Designing a minibinder against a MarR family regulator

The target was a MarR family winged helix-turn-helix transcriptional regulator from Maritalea.

Target sequence: MVIPSEHTQKAWAALFRAHTLAHEAIEAELKKARLPNLSWYDVLWELEQTSECGLRAFELQPKLLLPQYGMSRLINRMEAQGLIAKHDCPEDGRGVALSITDQGRKMRRKMWAVYGPAMQKALGEKLSENEMAQLATMLKKLT

Starting binder sequence: SIEEERKRVREEIERVYKEKEEELEKAKSPEEAVRILDEAESRLGELFEIAEKLDDEDGVNLFDRLMMRVQLAFIEAMLRQ

This is the structural model for those sequences.
């Protein structure tokens, strides 16, 4: 039986706690601004990076930063608000592709105006620039 | 009404979360903590499905947040063992 060291256990707990608290703080700012939560931003960002044909849901899901329960319902809600569109991709012919609309691009930019500052407050203000760069380097070794 | 039903589901999500957080705080073994987490995921998952059927985005968002809090409570309980 392999038992992790105390440092490994403490690092895991610290990582999970830091993520949980930062995520909640950012979501709280989006809610205060009456904007959708981060899962909506995640979808909009990924679709904005995509060519004119878009992505099918199974192609989109692994690209998302946050885990998504109820992916189909999230997509349907975003389409109902005009932020994304469903269409057939002529070259593929398999299933329905998703693309961002002009309203979706406007929403993503509006959300970023709140999300960016919230990220700075939740993370960026707590460490020096050098410390943040080192943290990013160390975390990259774990992915 | 559907609004009252949505509210009841959200209240139940919060109630289950508080119950499981307290149980995890008192857990005396890794096996007990795992069992509590498994039960929490099952019960909260059922409530999530109901919130989805009710088209309650607030309920879905509450589930996401409180499930993450349960997972944090579990990690902290394991550290105490």

All structures and effects on binding described here were computed by a prediction model, not measured in a laboratory.

Trial 1. Carrying Phe48 to His and Met68 to Phe, the binder was predicted to attach less firmly than the starting design. The changes lay in its second and third helices. Neither version could be placed reliably on the target, so contacts offered no explanation, and the start remained the working design.

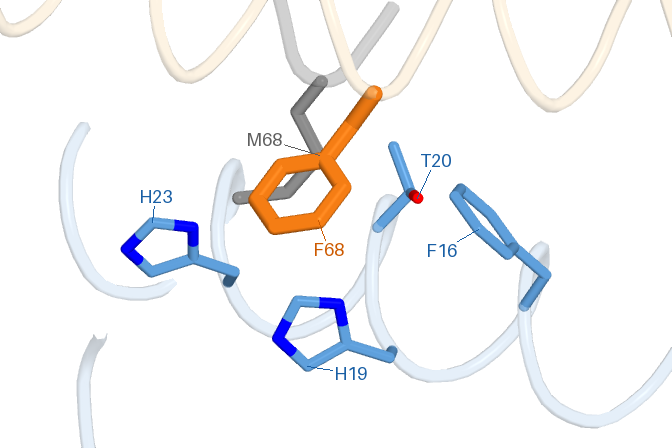
Met68 to Phe near target Phe16, His19, Thr20 and His23, with the old side chain gray, the new one orange and target residues blue. Throughout, dashed lines are the polar contacts of just the one model drawn; the text counts only contacts that most of the models share.

Trial 2. For Phe48 to His with Leu79 to Val, the computed verdict was roughly neutral. A more polar ring in the second helix and a shorter side chain near the end of the third left the binding mode unresolved, and neither was kept.

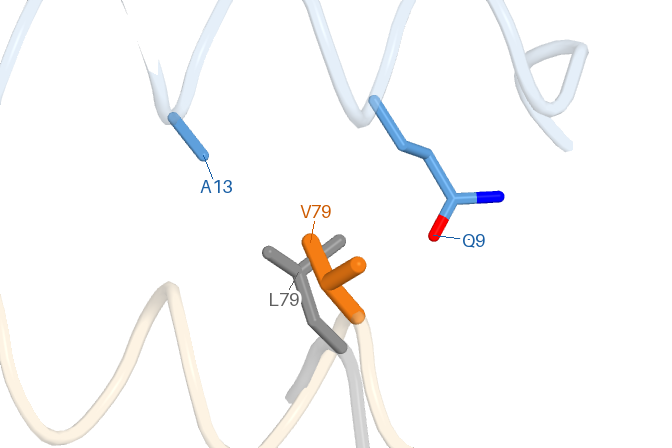
Leu79 to Val near target Gln9 and Ala13.

Trial 3. With Ser1 to Gly and Leu79 to Val, predicted binding stayed about level. Trimming side chains at both ends of the binder still gave no convincing complex, and the working design stood.

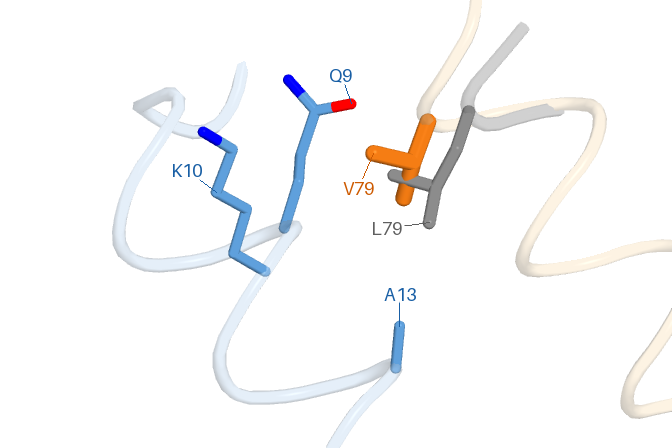
Leu79 to Val near target Gln9, Lys10 and Ala13.

Trial 4. Carrying Met68 to Tyr and Leu79 to Tyr, the binder was expected to bind worse than the working design. Its placement remained too uncertain to interpret the two new aromatic rings on the third helix, and both were dropped.

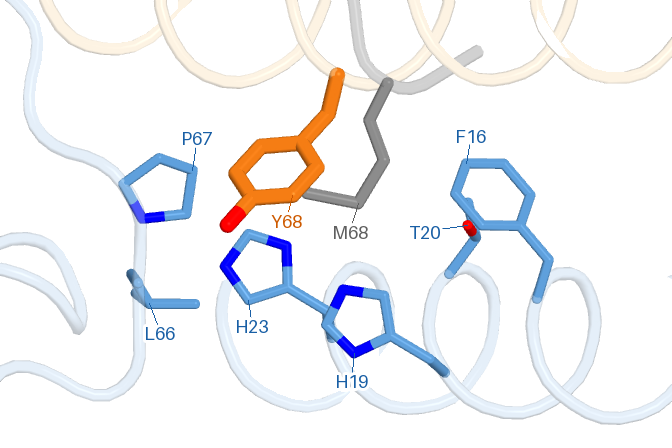
Met68 to Tyr near target His19, His23, Leu66 and Pro67.

Trial 5. With Gly45 to Met, Asp64 to Met and Leu79 to Val, the binder was predicted to attach far more firmly. A defined complex emerged, with both methionines, from the second and third helices, lying against target Tyr69, and Val79 meeting target Gln9. Replacing a glycine and a carboxylate with flexible, nonpolar side chains plausibly gave the tyrosine ring a hydrophobic seat, although no change was tested alone. This became the working design.

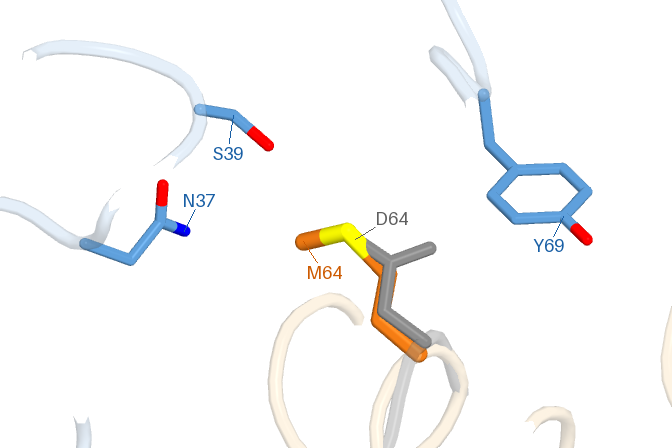
Asp64 to Met near target Asn37, Ser39 and Tyr69.

Trial 6. For Ile13 to Leu with Met68 to Phe, the computed verdict was stabilizing for binding. Binder position 13, in the first helix, made no consistent target contact either way. Met68 had rested against target His19, Thr20 and His23; the phenylalanine kept both histidines and exchanged Thr20 for Pro67. An aromatic face probably suited those rings, though the same change had been part of a loss in trial 1, before there was a defined interface. Both changes were carried forward.

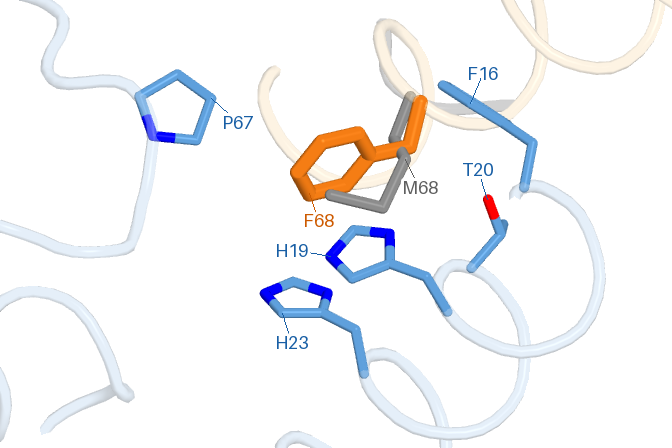
Met68 to Phe near target His19, Thr20, His23 and Pro67.

Trial 7. With Glu22 to Ala, Asn61 to Asp and Met64 to Glu, predicted binding went down. Binder position 22 stayed off the interface, while Asp61 kept the hydrogen bond to target Asn37 but lost the packing against it. Glu64 only grazed target Tyr69, Asn37 and Ser39, suggesting that a carboxylate was a poor substitute for methionine beside the tyrosine. The changes were discarded.

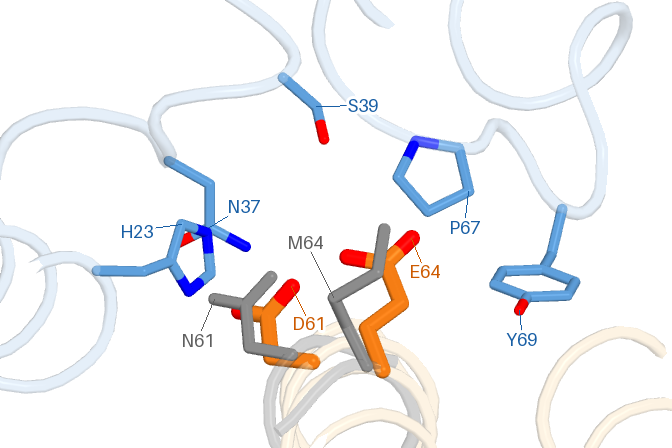
Met64 to Glu and Asn61 to Asp near target Asn37, Ser39 and Tyr69.

Trial 8. Carrying Ala33 to Ser and Val60 to Ile, the binder was expected to bind far worse than the working design. Neither original residue had steadily touched the target, yet the complex became uncertain. An effect on the binder's own helical packing was possible, but the contacts did not explain the loss. Neither change was kept.

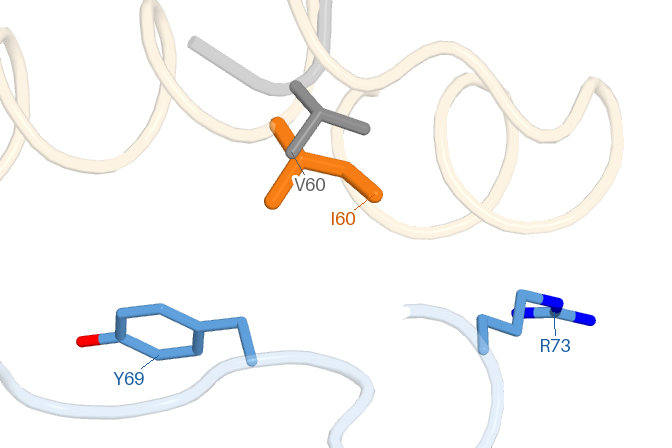
Val60 to Ile near target Tyr69 and Arg73.

Trial 9. With Phe63 to Leu and Val79 to Phe, the binder was predicted to attach far less firmly. Phe63 had leaned on target Tyr69, and Val79 had brushed target Gln9 and Ala13. Losing a ring at one site or adding bulk at the other could have been responsible, but the variant had no reliable placement to inspect and was set aside.

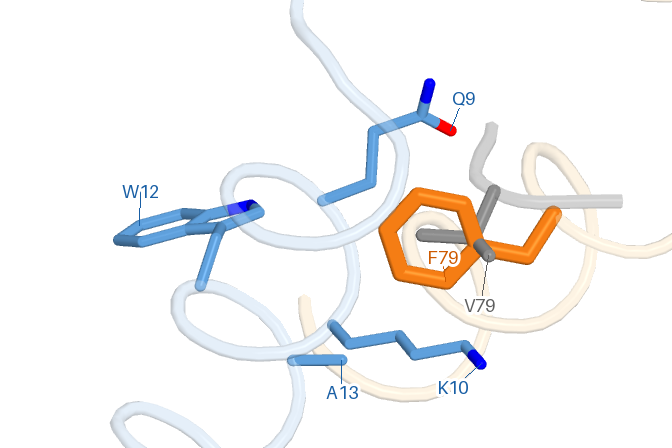
Val79 to Phe near target Gln9, Lys10, Trp12 and Ala13.

Trial 10. For Glu57 to Gln with Val60 to Ile, the modelled effect on binding was stabilizing. Glu57 had made a hydrogen bond to target Trp40 and a salt bridge with target Arg77, whereas Gln57 only skimmed both. Ile60 now lightly touched that arginine, and binder Glu52 gained a salt bridge and a backbone hydrogen bond to it. The new pairing may have outweighed what was lost. Both changes joined the working design, showing that Ile60, present in trial 8, could be tolerated.

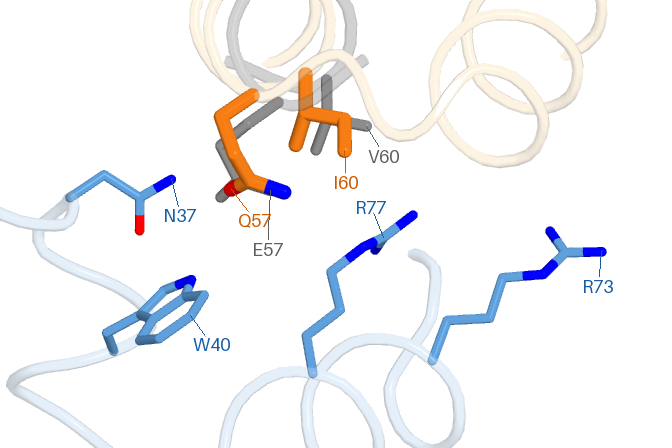
Glu57 to Gln and Val60 to Ile near target Trp40, Arg73 and Arg77.

Trial 11. With Asp58 to Glu and Phe63 to Trp, predicted binding fell sharply. Asp58 had made only glancing contact with target Lys31, while Phe63 had supported target Tyr69. The larger indole may have crowded that site, but the changes were not separated and no dependable complex formed. The working design stood.

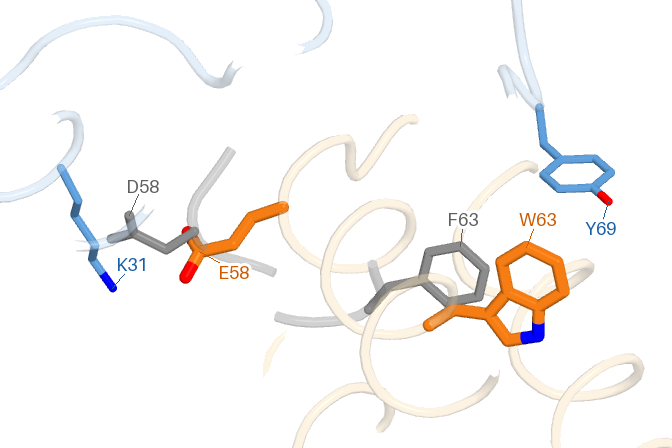
Phe63 to Trp and Asp58 to Glu near target Lys31 and Tyr69.

Trial 12. Carrying Asp55 to Gly and Ile75 to Val, the binder was expected to bind worse than the working design. Glycine removed the binder loop's salt bridge with target Arg77. Val75 still met target Trp12, Ala13 and Phe16, but with one carbon less than isoleucine. Either the lost charge or thinner hydrophobic packing could have mattered, and both changes were dropped.

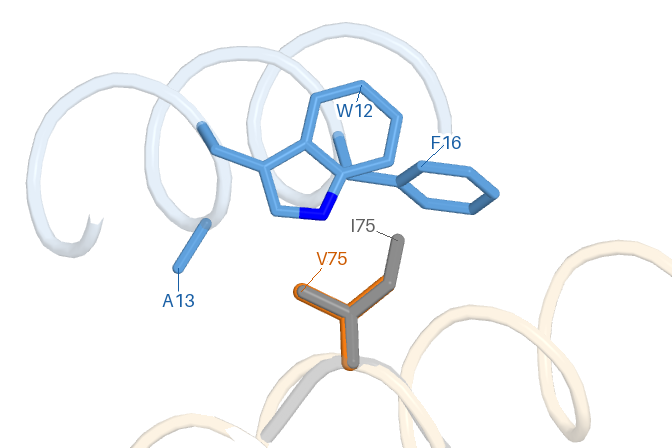
Ile75 to Val near target Trp12, Ala13 and Phe16.

Trial 13. With Met64 to Leu and Phe68 to Val, the binder was predicted to attach far less firmly. Met64 had covered target Pro67 and Tyr69, and Phe68 target His19, His23 and Pro67. The variant lost its defined placement and was rejected. Since both replacements were nonpolar, reach and shape probably mattered beyond hydrophobicity alone.

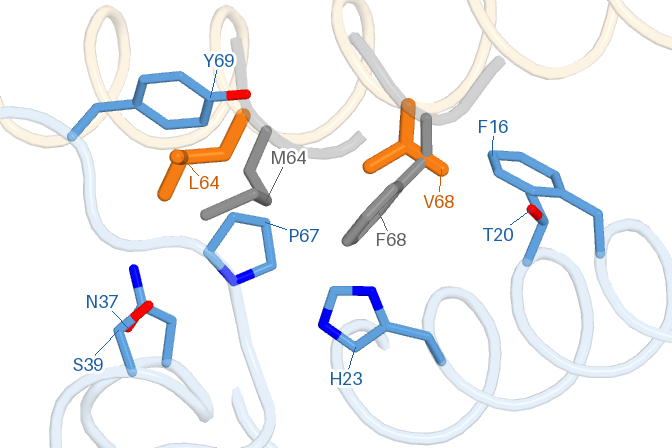
Phe68 to Val and Met64 to Leu near target His23, Pro67 and Tyr69.

Trial 14. For Met64 to Glu with Phe68 to Met, the computed verdict was strongly destabilizing for binding. Glu64 scarcely reached target Asn37 and Tyr69, while Met68 lay along target Phe16, His19, Thr20 and His23, so neither held target Pro67. Binder Gln57 gained a hydrogen bond to target Arg77 as Glu52 lost its backbone bond there. Weaker packing on the target's Pro67 and Tyr69 loop seemed the likely cost, echoing trial 7. Neither change was kept.

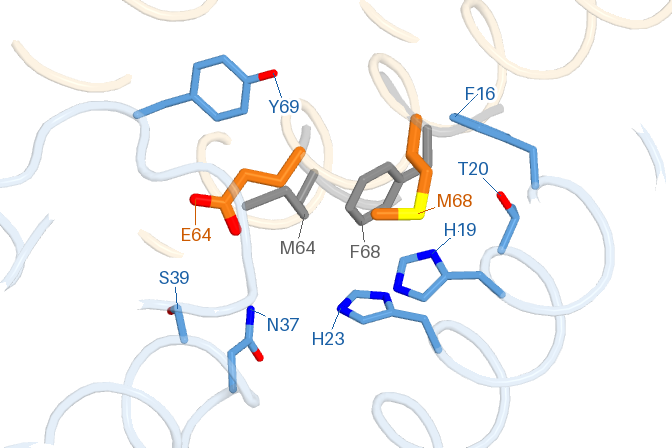
Phe68 to Met and Met64 to Glu near target His19, His23, Asn37 and Tyr69.

Trial 15. With Gln57 to Val, Met67 to Trp and Glu76 to Gln, predicted binding dropped steeply. Gln57 had been marginal at the interface, Met67 had just reached target Tyr69, and Glu76 had formed a salt bridge with target Arg17. Added bulk or the missing charge might have contributed, but the complex was too uncertain to tell. The variant was discarded.

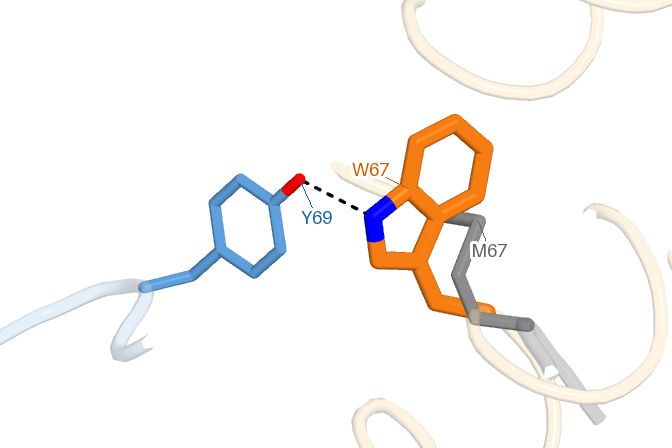
Met67 to Trp near target Tyr69.

Trial 16. Carrying Arg69 to Leu and Gln71 to Val, the binder was expected to bind far worse than the working design. Binder Arg69 had lain across target Thr20 and paired with target Glu24, while Gln71 rested on target Phe16. Leucine could not supply that salt bridge, and valine, shorter and less suited to a helix, may have added to the cost. No clear binding mode survived, and both were dropped.

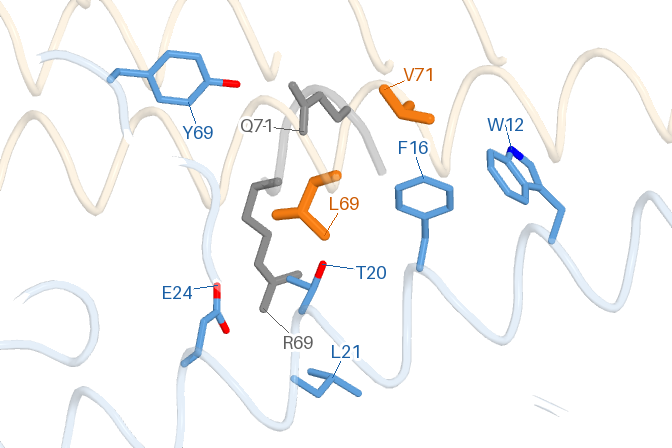
Gln71 to Val and Arg69 to Leu near target Phe16, Thr20 and Glu24.

Trial 17. With Met45 to Ile, Phe68 to Met and Gln71 to Ile, the binder was predicted to attach far less firmly. The original residues had engaged target Tyr69, the patch around His19, and Phe16, respectively. Losing a ring and adding two beta-branched side chains could have disturbed any of these sites, but without a trustworthy complex the cause stayed open. The working design stood.

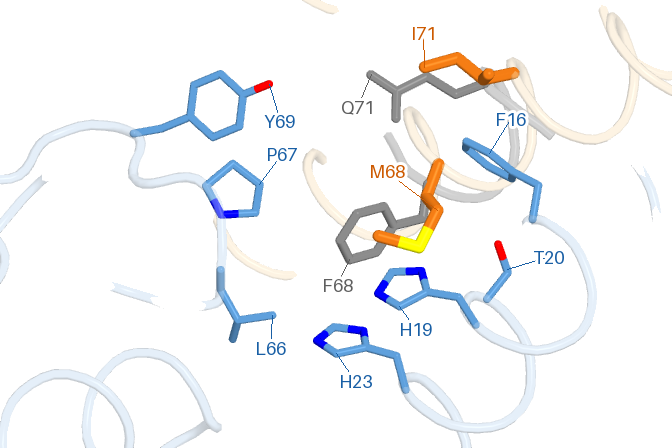
Phe68 to Met and Gln71 to Ile near target Phe16, His19, His23 and Pro67.

Trial 18. For Phe63 to Tyr with Val79 to Phe, the modelled effect on binding was strongly destabilizing. The original residues had met target Tyr69 and Gln9, respectively; the variant could not be placed reliably and was rejected. Phe79 had also featured in the loss in trial 9, but binder position 63 changed both times, so the blame could not be divided.

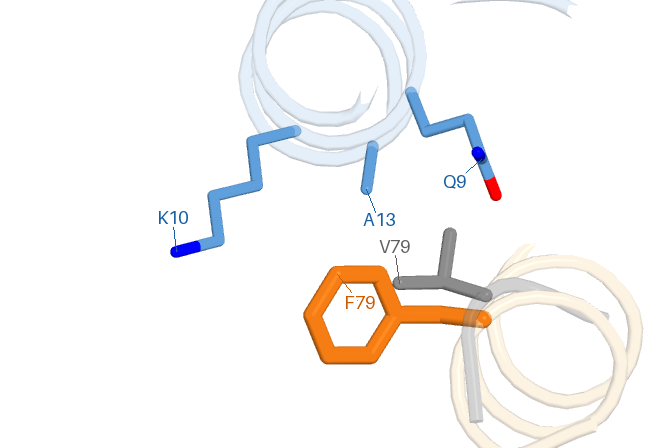
Val79 to Phe near target Gln9, Lys10 and Ala13, with the variant superimposed on the working design's pose.

The best design came from trial 10 and was predicted to bind far better than the start, with a confidently modelled interface. It carried Ile13 to Leu, Gly45 to Met, Glu57 to Gln, Val60 to Ile, Asp64 to Met, Met68 to Phe and Leu79 to Val.

Final binder sequence: SIEEERKRVREELERVYKEKEEELEKAKSPEEAVRILDEAESRLMELFEIAEKLDDQDGINLFMRLMFRVQLAFIEAMVRQ

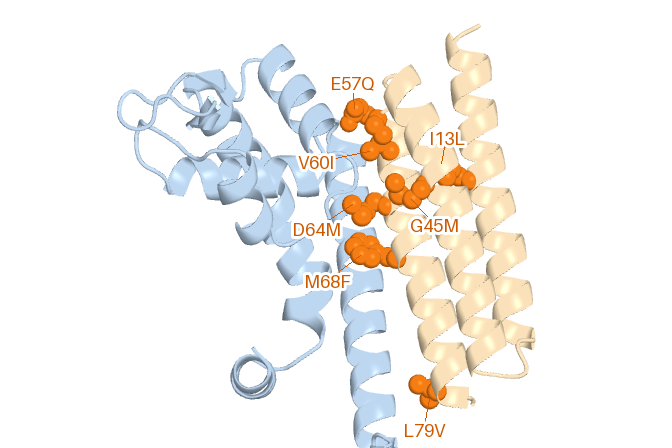
The final complex, with the target pale blue, the binder pale orange and side chains differing from the start as orange spheres.

The predictions favored a nonpolar cradle for target Tyr69, built from binder Met45, Phe48, Phe63 and Met64, with aromatic Phe68 spanning target His19, His23 and Pro67. Further along the third helix, Gln71, Leu72 and Ile75 covered target Phe16, and the small Val79 met target Gln9. Complementary polar groups surrounded these patches: binder Glu49, Glu52 and Asp55 for the target's Arg73 and Arg77 pair, Glu76 for target Arg17, Arg69 for target Glu24, and Asn61 for target Asn37.

The predictions disfavored variants with a carboxylate at binder position 64, a replacement for Phe63, a smaller residue in place of Phe68, an aromatic at 79, or no charge at 55, 69 or 76. Because every trial combined changes, these preferences for individual positions remained inferences.